Side-chain swaps in a nanobody against an archaeal DUF4258 domain-containing protein

The target was a DUF4258 domain-containing protein from Archaea: MLIDKIKEQILLNNYIITFHAHRRMDERGISTEDLVNLILDGSIIEDYPDSRPCPSALIAGRAGWRYCHAVVALCENHLRIITVYWPEDGEWKDNMTRRMN

The starting nanobody, numbered sequentially along the chain, was: QVQLQESGGGLVQAGGSLRLSCAASGSTFSDYGVGWYRQAPGKEREFVAAITQIDRTLYRDSVKGRFTISRDNAKNTVYLQMNSLKPEDTAVYYCAAGRLLRYGNERYWGQGTQVTVSS

A model of the two together, with the target as the first chain:
């Protein structure tokens, strides 16, 4: 899966945020602008070419000062945002450095 | 309904420049991501450049440093400045625009403008 094709879809607003992804973004205070920036500045860290209904990938990128993950599916004619999260969910935040992938 | 009209195409010698325009009617471009695609005879349509509503940009590798996309929201127009043109840039150039909606998105295409670069 090519990261440039994903970025193209983001730039042209040719994507759909799933209900699950909207819920995750609301719960975590992740804006649509944060999502756009994390993808445009991000890279694929895992590729799931056999996922259904469309090939998907895990993207890591920055949303402001924090690293953020998004799972996206690249369908034939659009991109779907499956979920979005801060990678350190469930870890202590006190004086901890952010883990790199 | 949004309608897109491309202009600025033509015949130019290699090494020359052209500026393409994509003007919108029926809605403002301020909420749209706008991009340029091109299609040469017998080839698939390919991405050239795009600009978001917040002025983030992306270029096809083969045009980086030669082409510049820009937005003028007051004129409801997006431009593609094409410098150092090469015969391989010959194609019909299409403008595309997209906007997110709460439940889906909108996408529109222009009819295209011909760019021909002679050697």

All structures and outcomes below were predicted by computation and judged at the modelled interface; none was measured.

In round 1, G33A was expected to weaken binding greatly relative to the starting design, which served as the template, meaning the best design so far. Gly33, in the binder's CDR1 loop, had only grazed target Leu11, Leu12 and Asn13, and with alanine there the complex could not be modelled with confidence. Alanine adds just a methyl group, so either there was no room for one or the loop needed a backbone shape that only glycine adopts easily. The swap was dropped.

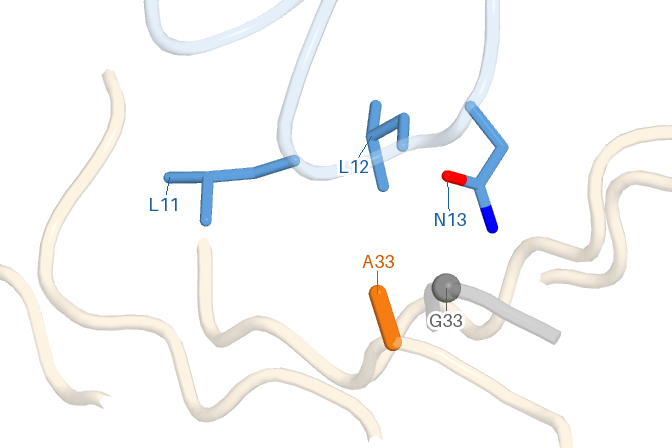
G33A near target Leu11, Leu12 and Asn13, with the old side chain in gray, the new one in orange and target residues in blue. Here and below, any dashes link polar atoms that lie close in one sampled model; the text goes by what most predictions agree on, which may be fewer bonds.

In round 2, the binder underwent R56Y, and its complex was predicted to form far less readily. Arg56 in CDR2 had hydrogen-bonded to target Asn37, rested against Leu40 and formed a salt bridge with Asp41. Arginine suits such a patch, since its hydrocarbon stem can lie along a leucine while its charged tip reaches polar partners. The tyrosine variant had no reliable placement on the target, plausibly because a neutral ring could not replace the charge pair. Arg56 stayed.

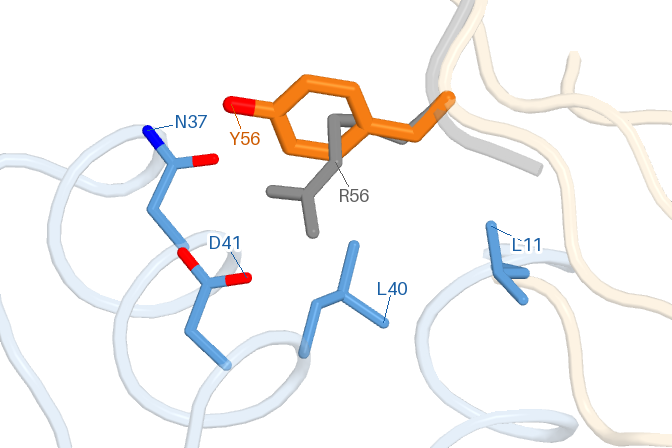
R56Y laid onto the template's pose, beside target Asn37, Leu40 and Asp41.

With R107G applied in round 3, predicted binding was sharply reduced. Arg107 in CDR3 had lain against target Asn14 and hydrogen-bonded to it, whereas the glycine variant yielded no trustworthy binding arrangement. Removing the side chain presumably cost those interactions and may also have loosened the loop. The template was unchanged.

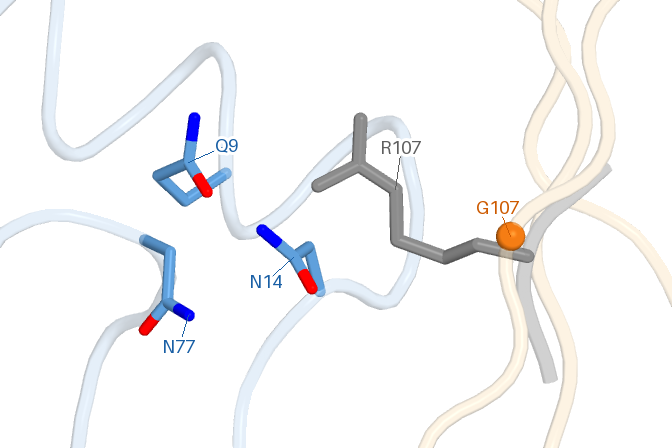
R107G superimposed on the template's pose, with target Gln9, Asn14 and Asn77.

After I51F in round 4, the binder showed a large loss in computed affinity. Ile51 in CDR2 had made only glancing contact with target Leu11, and the phenylalanine variant could not be positioned with any certainty. In nanobodies this residue usually points into the fold, so a bulky ring may have disturbed the support beneath CDR2. Isoleucine was retained.

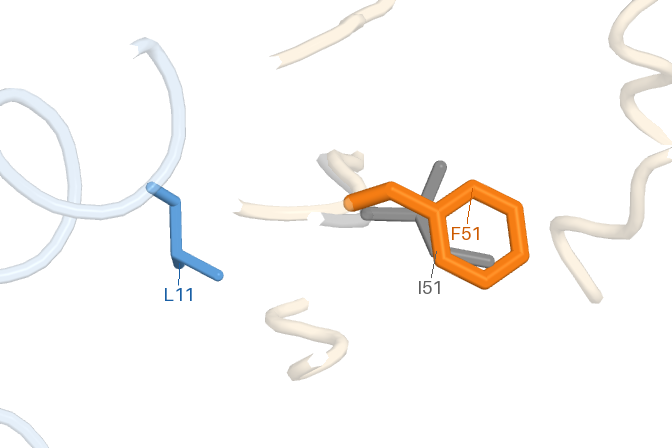
I51F overlaid on the template's pose, near target Leu11.

In round 5, N105T was expected to leave binding about as it was. Asn105 in CDR3 had hydrogen-bonded to target Asn14 and to the backbone of target Asn13, while threonine simply leaned against Asn14. Hydrogen bonds near solvent often bring little net gain, because water can satisfy the same groups, and that may be why the trade was even. The template kept asparagine.

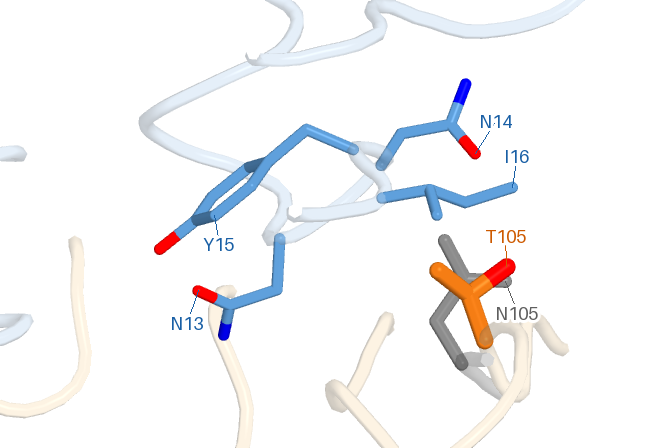
N105T alongside target Asn13, Asn14, Tyr15 and Ile16.

Round 6 introduced I54F, and the complex was predicted to form more readily. Ile54 in CDR2 had scarcely reached target Glu33 and Asn37, but phenylalanine settled against Thr32, Glu33 and Val36 on a target helix. The larger, flat ring probably covered nonpolar surface offered by the valine, the threonine methyl and the stem of the glutamate. Elsewhere, binder Phe47 gained contact with target Leu11, while binder Ala50 drew away from target Leu12 and binder Leu58 from target Lys7 and Glu8. The I54F variant became the template.

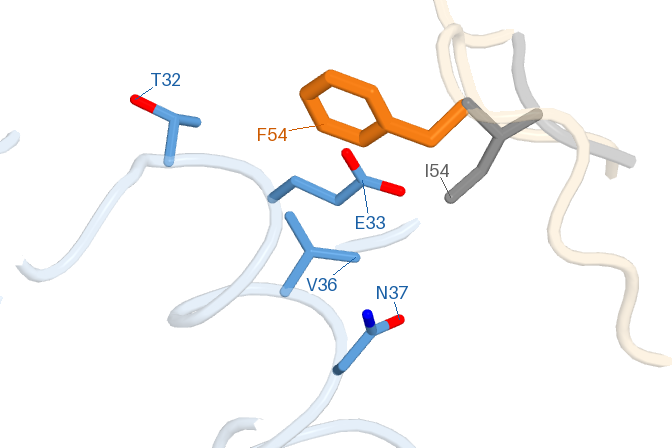
I54F with target Thr32, Glu33, Val36 and Asn37.

With R56Y applied to this new template in round 7, modelled binding was greatly reduced. Binder Arg56 had still engaged target Asn37, Leu40 and Asp41, and the tyrosine variant again lacked a dependable bound structure. The nearby Phe54 evidently could not compensate, and the swap was discarded.

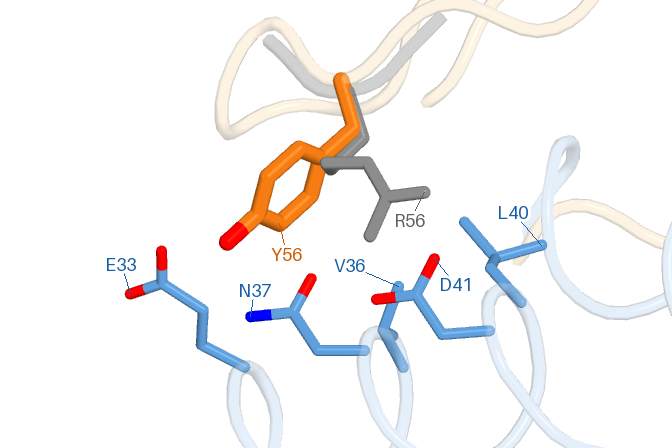
R56Y laid onto the template's pose, among target Glu33, Val36, Asn37, Leu40 and Asp41.

After A50Y in round 8, predicted affinity fell far below that of the template. Ala50, at the start of CDR2, had sat against target Leu11, and no convincing complex emerged with tyrosine in its place. Where a methyl group already reached the target, a whole aromatic ring probably could not fit. Alanine remained.

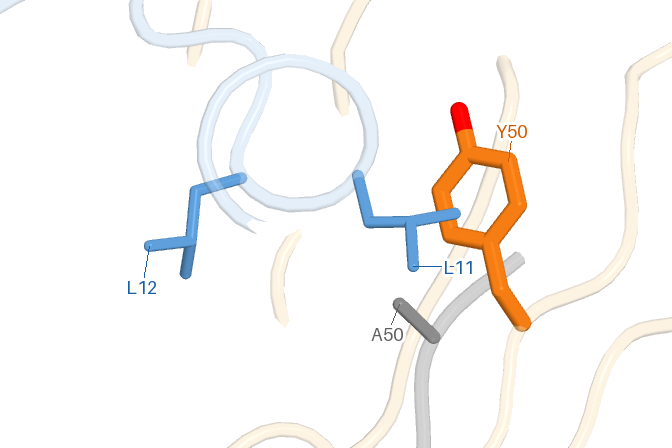
A50Y next to target Leu11 and Leu12.

In round 9, F54K was expected to weaken binding. The binder's ring had covered target Thr32, Glu33 and Val36, whereas lysine only brushed Glu33. Binder Leu58 regained target Lys7, and binder Phe47 lost target Leu11. A positive charge near a glutamate might look attractive, but no salt bridge appeared, and the flexible chain seemingly gave little in return for the lost packing. Phe54 was kept.

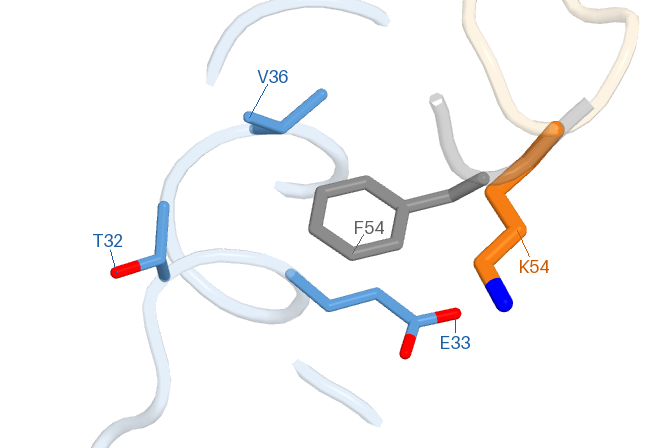
F54K facing target Thr32, Glu33 and Val36.

When the binder underwent L58H in round 10, the complex was computed to form more readily. Both leucine and histidine at this CDR2 position rested on target Leu11, and the only change elsewhere was that binder Tyr103 lost contact with target Phe19 and His22. These contacts did not explain the gain. His58 was carried forward, giving a template with I54F/L58H.

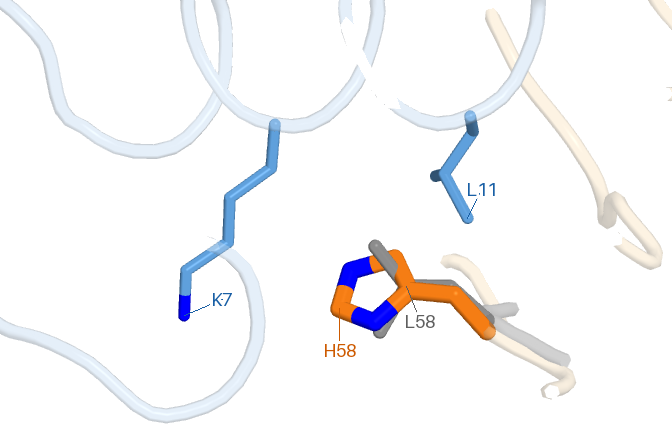
L58H beside target Lys7 and Leu11.

With T52A applied in round 11, binding was predicted to be much reduced. Alanine still touched target Leu11, as Thr52 in CDR2 had, but other contacts gave way. Binder Gln53 lost its hydrogen bond to target Asn13, binder Leu100 left that same residue, and binder Phe47 parted from target Glu8. The branched, hydroxyl-bearing threonine may have held CDR2 in a shape that seated the wider interface. It stayed in the template.

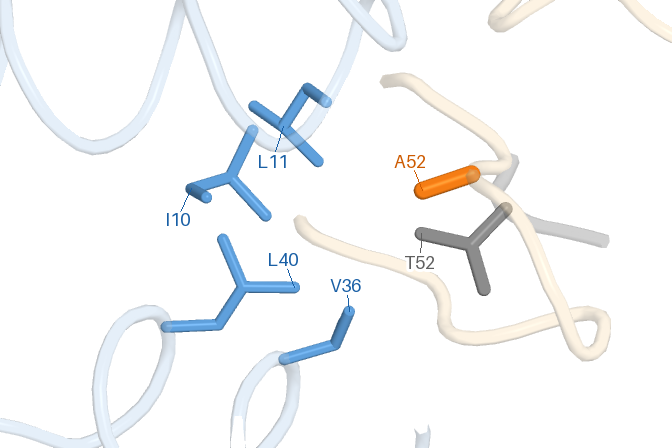
T52A with target Ile10, Leu11, Val36 and Leu40.

After R56Y in round 12, the binder showed a large loss in predicted affinity relative to the I54F/L58H template. This time the tyrosine could be placed: it hydrogen-bonded to target Glu33 and lay against Glu33, Asn37 and Leu40. Gone were the arginine's hydrogen bond to target Asn37 and its salt bridge with Asp41. Since tyrosine fared badly on every template tried, even when it found partners, the charge and reach of arginine were probably what mattered. Arg56 was retained.

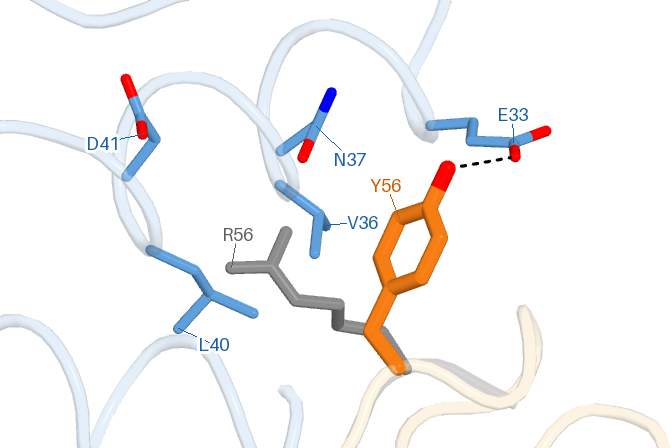
R56Y near target Glu33, Asn37, Leu40 and Asp41.

In round 13, G35F was expected to weaken binding severely. Gly35, at the end of CDR1, had hardly met target Leu12, and phenylalanine pressed against it. Meanwhile binder Phe47 lost target Glu8, and binder Leu100 lost target Asn13. The ring may have acted as a wedge, making a local contact while displacing the surfaces around it. The swap was set aside.

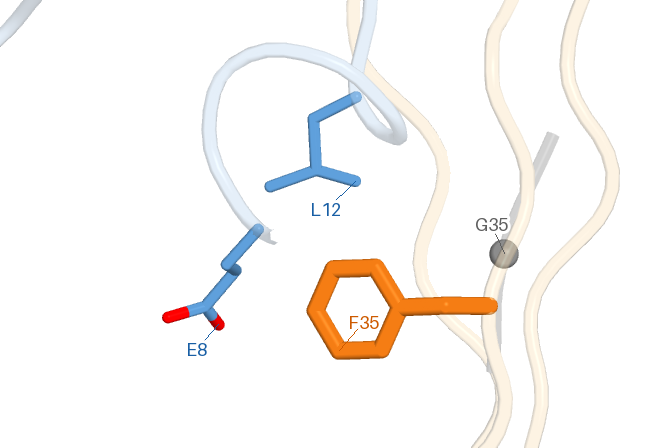
G35F with target Glu8 and Leu12.

Round 14 brought Y32T, and the complex was predicted to form less readily. Tyr32 in CDR1 had only skimmed target Asn13, and threonine did the same, so the contacts offered no explanation. The ring might have helped to brace the binder's own loops. The template kept tyrosine.

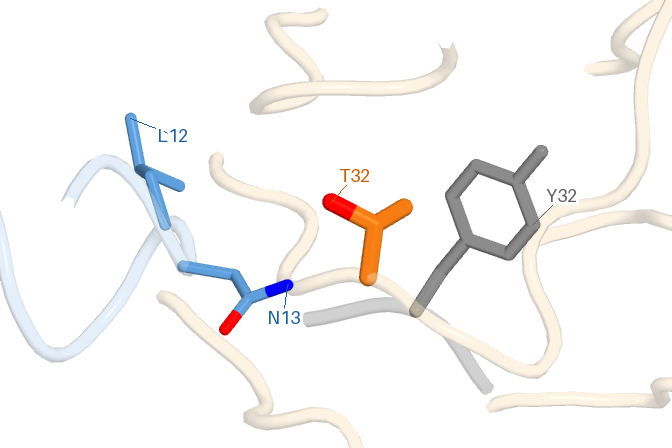
Y32T near target Leu12 and Asn13.

With G98N applied in round 15, computed binding was strongly reduced. Gly98 in CDR3 had hydrogen-bonded through its backbone to target Asn13, and asparagine preserved that bond while adding packing on the same residue. However, binder Gln53 lost its own bond to Asn13, and binder Phe47 shifted from target Glu8 and Leu11 to Leu12. Binder Arg102 gained packing with target His22, and binder Tyr103 with target Phe19. The added side chain apparently pushed the interface into a poorer fit despite these new contacts, and glycine stayed.

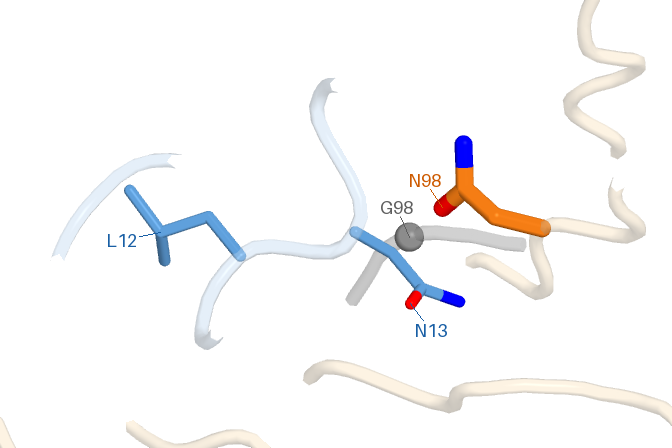
G98N beside target Leu12 and Asn13.

After F54R in round 16, modelled affinity dropped steeply from that of the template. The binder's new arginine formed a salt bridge with target Glu33 but gave up the ring's packing across Thr32, Glu33 and Val36. Together with the isoleucine and lysine variants, this suggested that covering the helix mattered more than pairing with its charge. Phe54 remained.

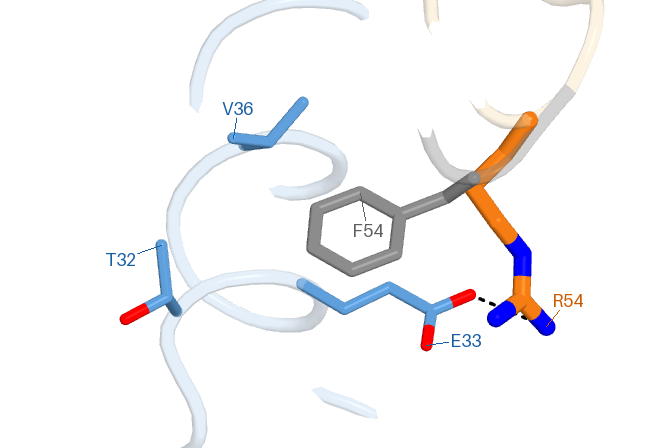
F54R with target Thr32, Glu33 and Val36.

In round 17, G35Q was expected to weaken binding by a wide margin. Glutamine lay against target Leu12, which the binder's glycine had only grazed. As with G35F, binder Phe47 lost target Glu8 and binder Leu100 lost its packing with target Asn13. The backbone bond from binder Gly98 to Asn13 also broke, while the backbones of binder Asp31 and Leu100 bonded to Asn13 instead and Leu100 met target Asn14. A polar and an aromatic side chain had now both done poorly here, which pointed to size as the likely problem. Gly35 was kept.

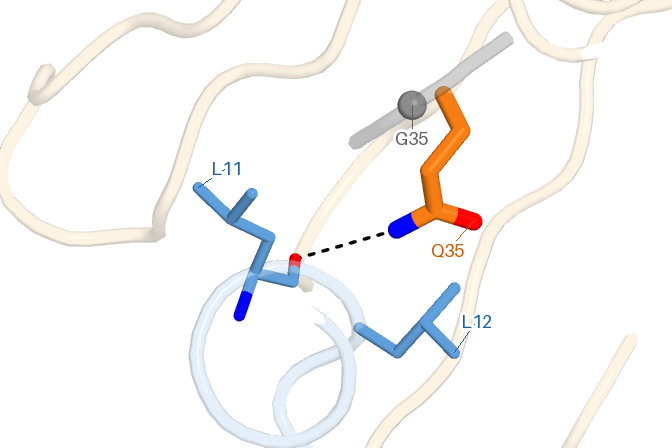
G35Q next to target Leu11 and Leu12.

When the binder underwent R99L in round 18, the complex was predicted to form more readily. Arg99 in CDR3 had made only faint contact with target Leu12 and Asn13, and leucine merely brushed Asn13. Farther along the loop, however, binder Tyr103 regained its packing against target Phe19 and His22. The benefit was probably indirect, perhaps through a better-seated CDR3, though the Tyr103 contacts had not tracked the outcome for L58H or G98N. Leu99 joined the template.

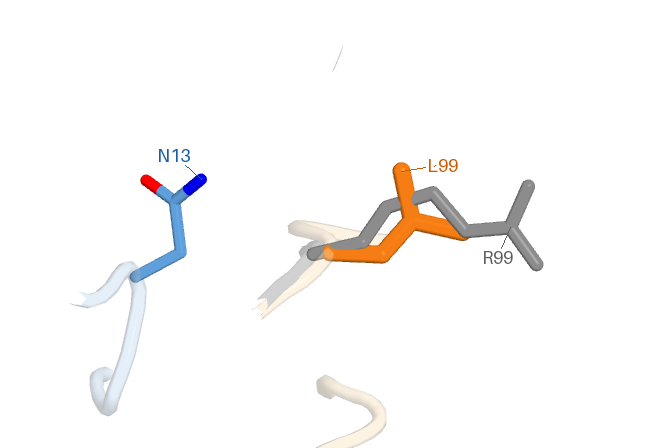
R99L near target Asn13.

The best design overall carried I54F/L58H/R99L and ranked far above the start in predicted binding, with an interface modelled at moderate confidence. Its sequence was: QVQLQESGGGLVQAGGSLRLSCAASGSTFSDYGVGWYRQAPGKEREFVAAITQFDRTHYRDSVKGRFTISRDNAKNTVYLQMNSLKPEDTAVYYCAAGLLLRYGNERYWGQGTQVTVSS

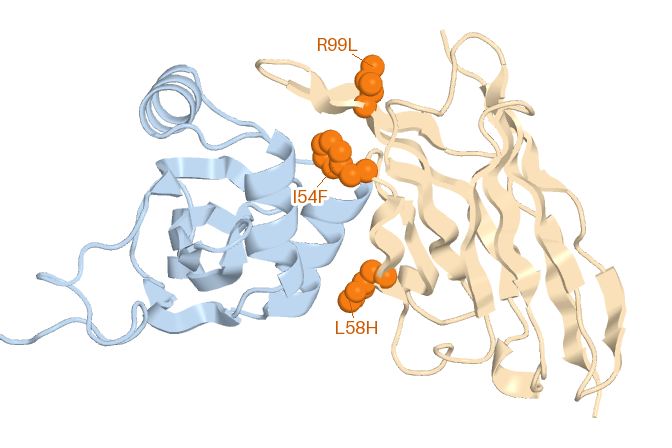
The whole final complex, with the target in pale blue, the binder in pale orange and the side chains that differ from the start as orange spheres.

The predictions favored a binder that fitted closely around the target stretch from Leu11 to Tyr15. Binder Phe47, Ala50, Thr52 and His58 gathered on target Leu11, with Phe47 also reaching Glu8. Threonine was preferred to alanine at 52, and histidine to leucine at 58. Binder Gln53 and the Gly98 backbone hydrogen-bonded to target Asn13, binder Leu100 covered target Asn13 and Tyr15, and binder Arg107 held target Asn14. Binder Asn105, which ended up bonded to the backbone of target Tyr15, had tolerated threonine in the starting design.

Around that center, the predictions favored an aromatic ring at binder position 54 for target Thr32, Glu33 and Val36, and arginine at 56 for target Asn37, Leu40 and Asp41. In CDR3, leucine was preferred to arginine at 99. Binder Arg102 engaged target His22 and formed a salt bridge with Asp26, and binder Tyr103 lay on target Phe19 and His22, although neither position was varied.

The predictions disfavored added bulk at binder Gly33, Gly35, Ala50, Ile51 and Gly98, a positive side chain at 54, tyrosine at 56, and trimming Tyr32, Thr52 or Arg107. Above all, they favored keeping the small residues facing target Leu11, Leu12 and Asn13 small, even where a larger side chain made a new contact.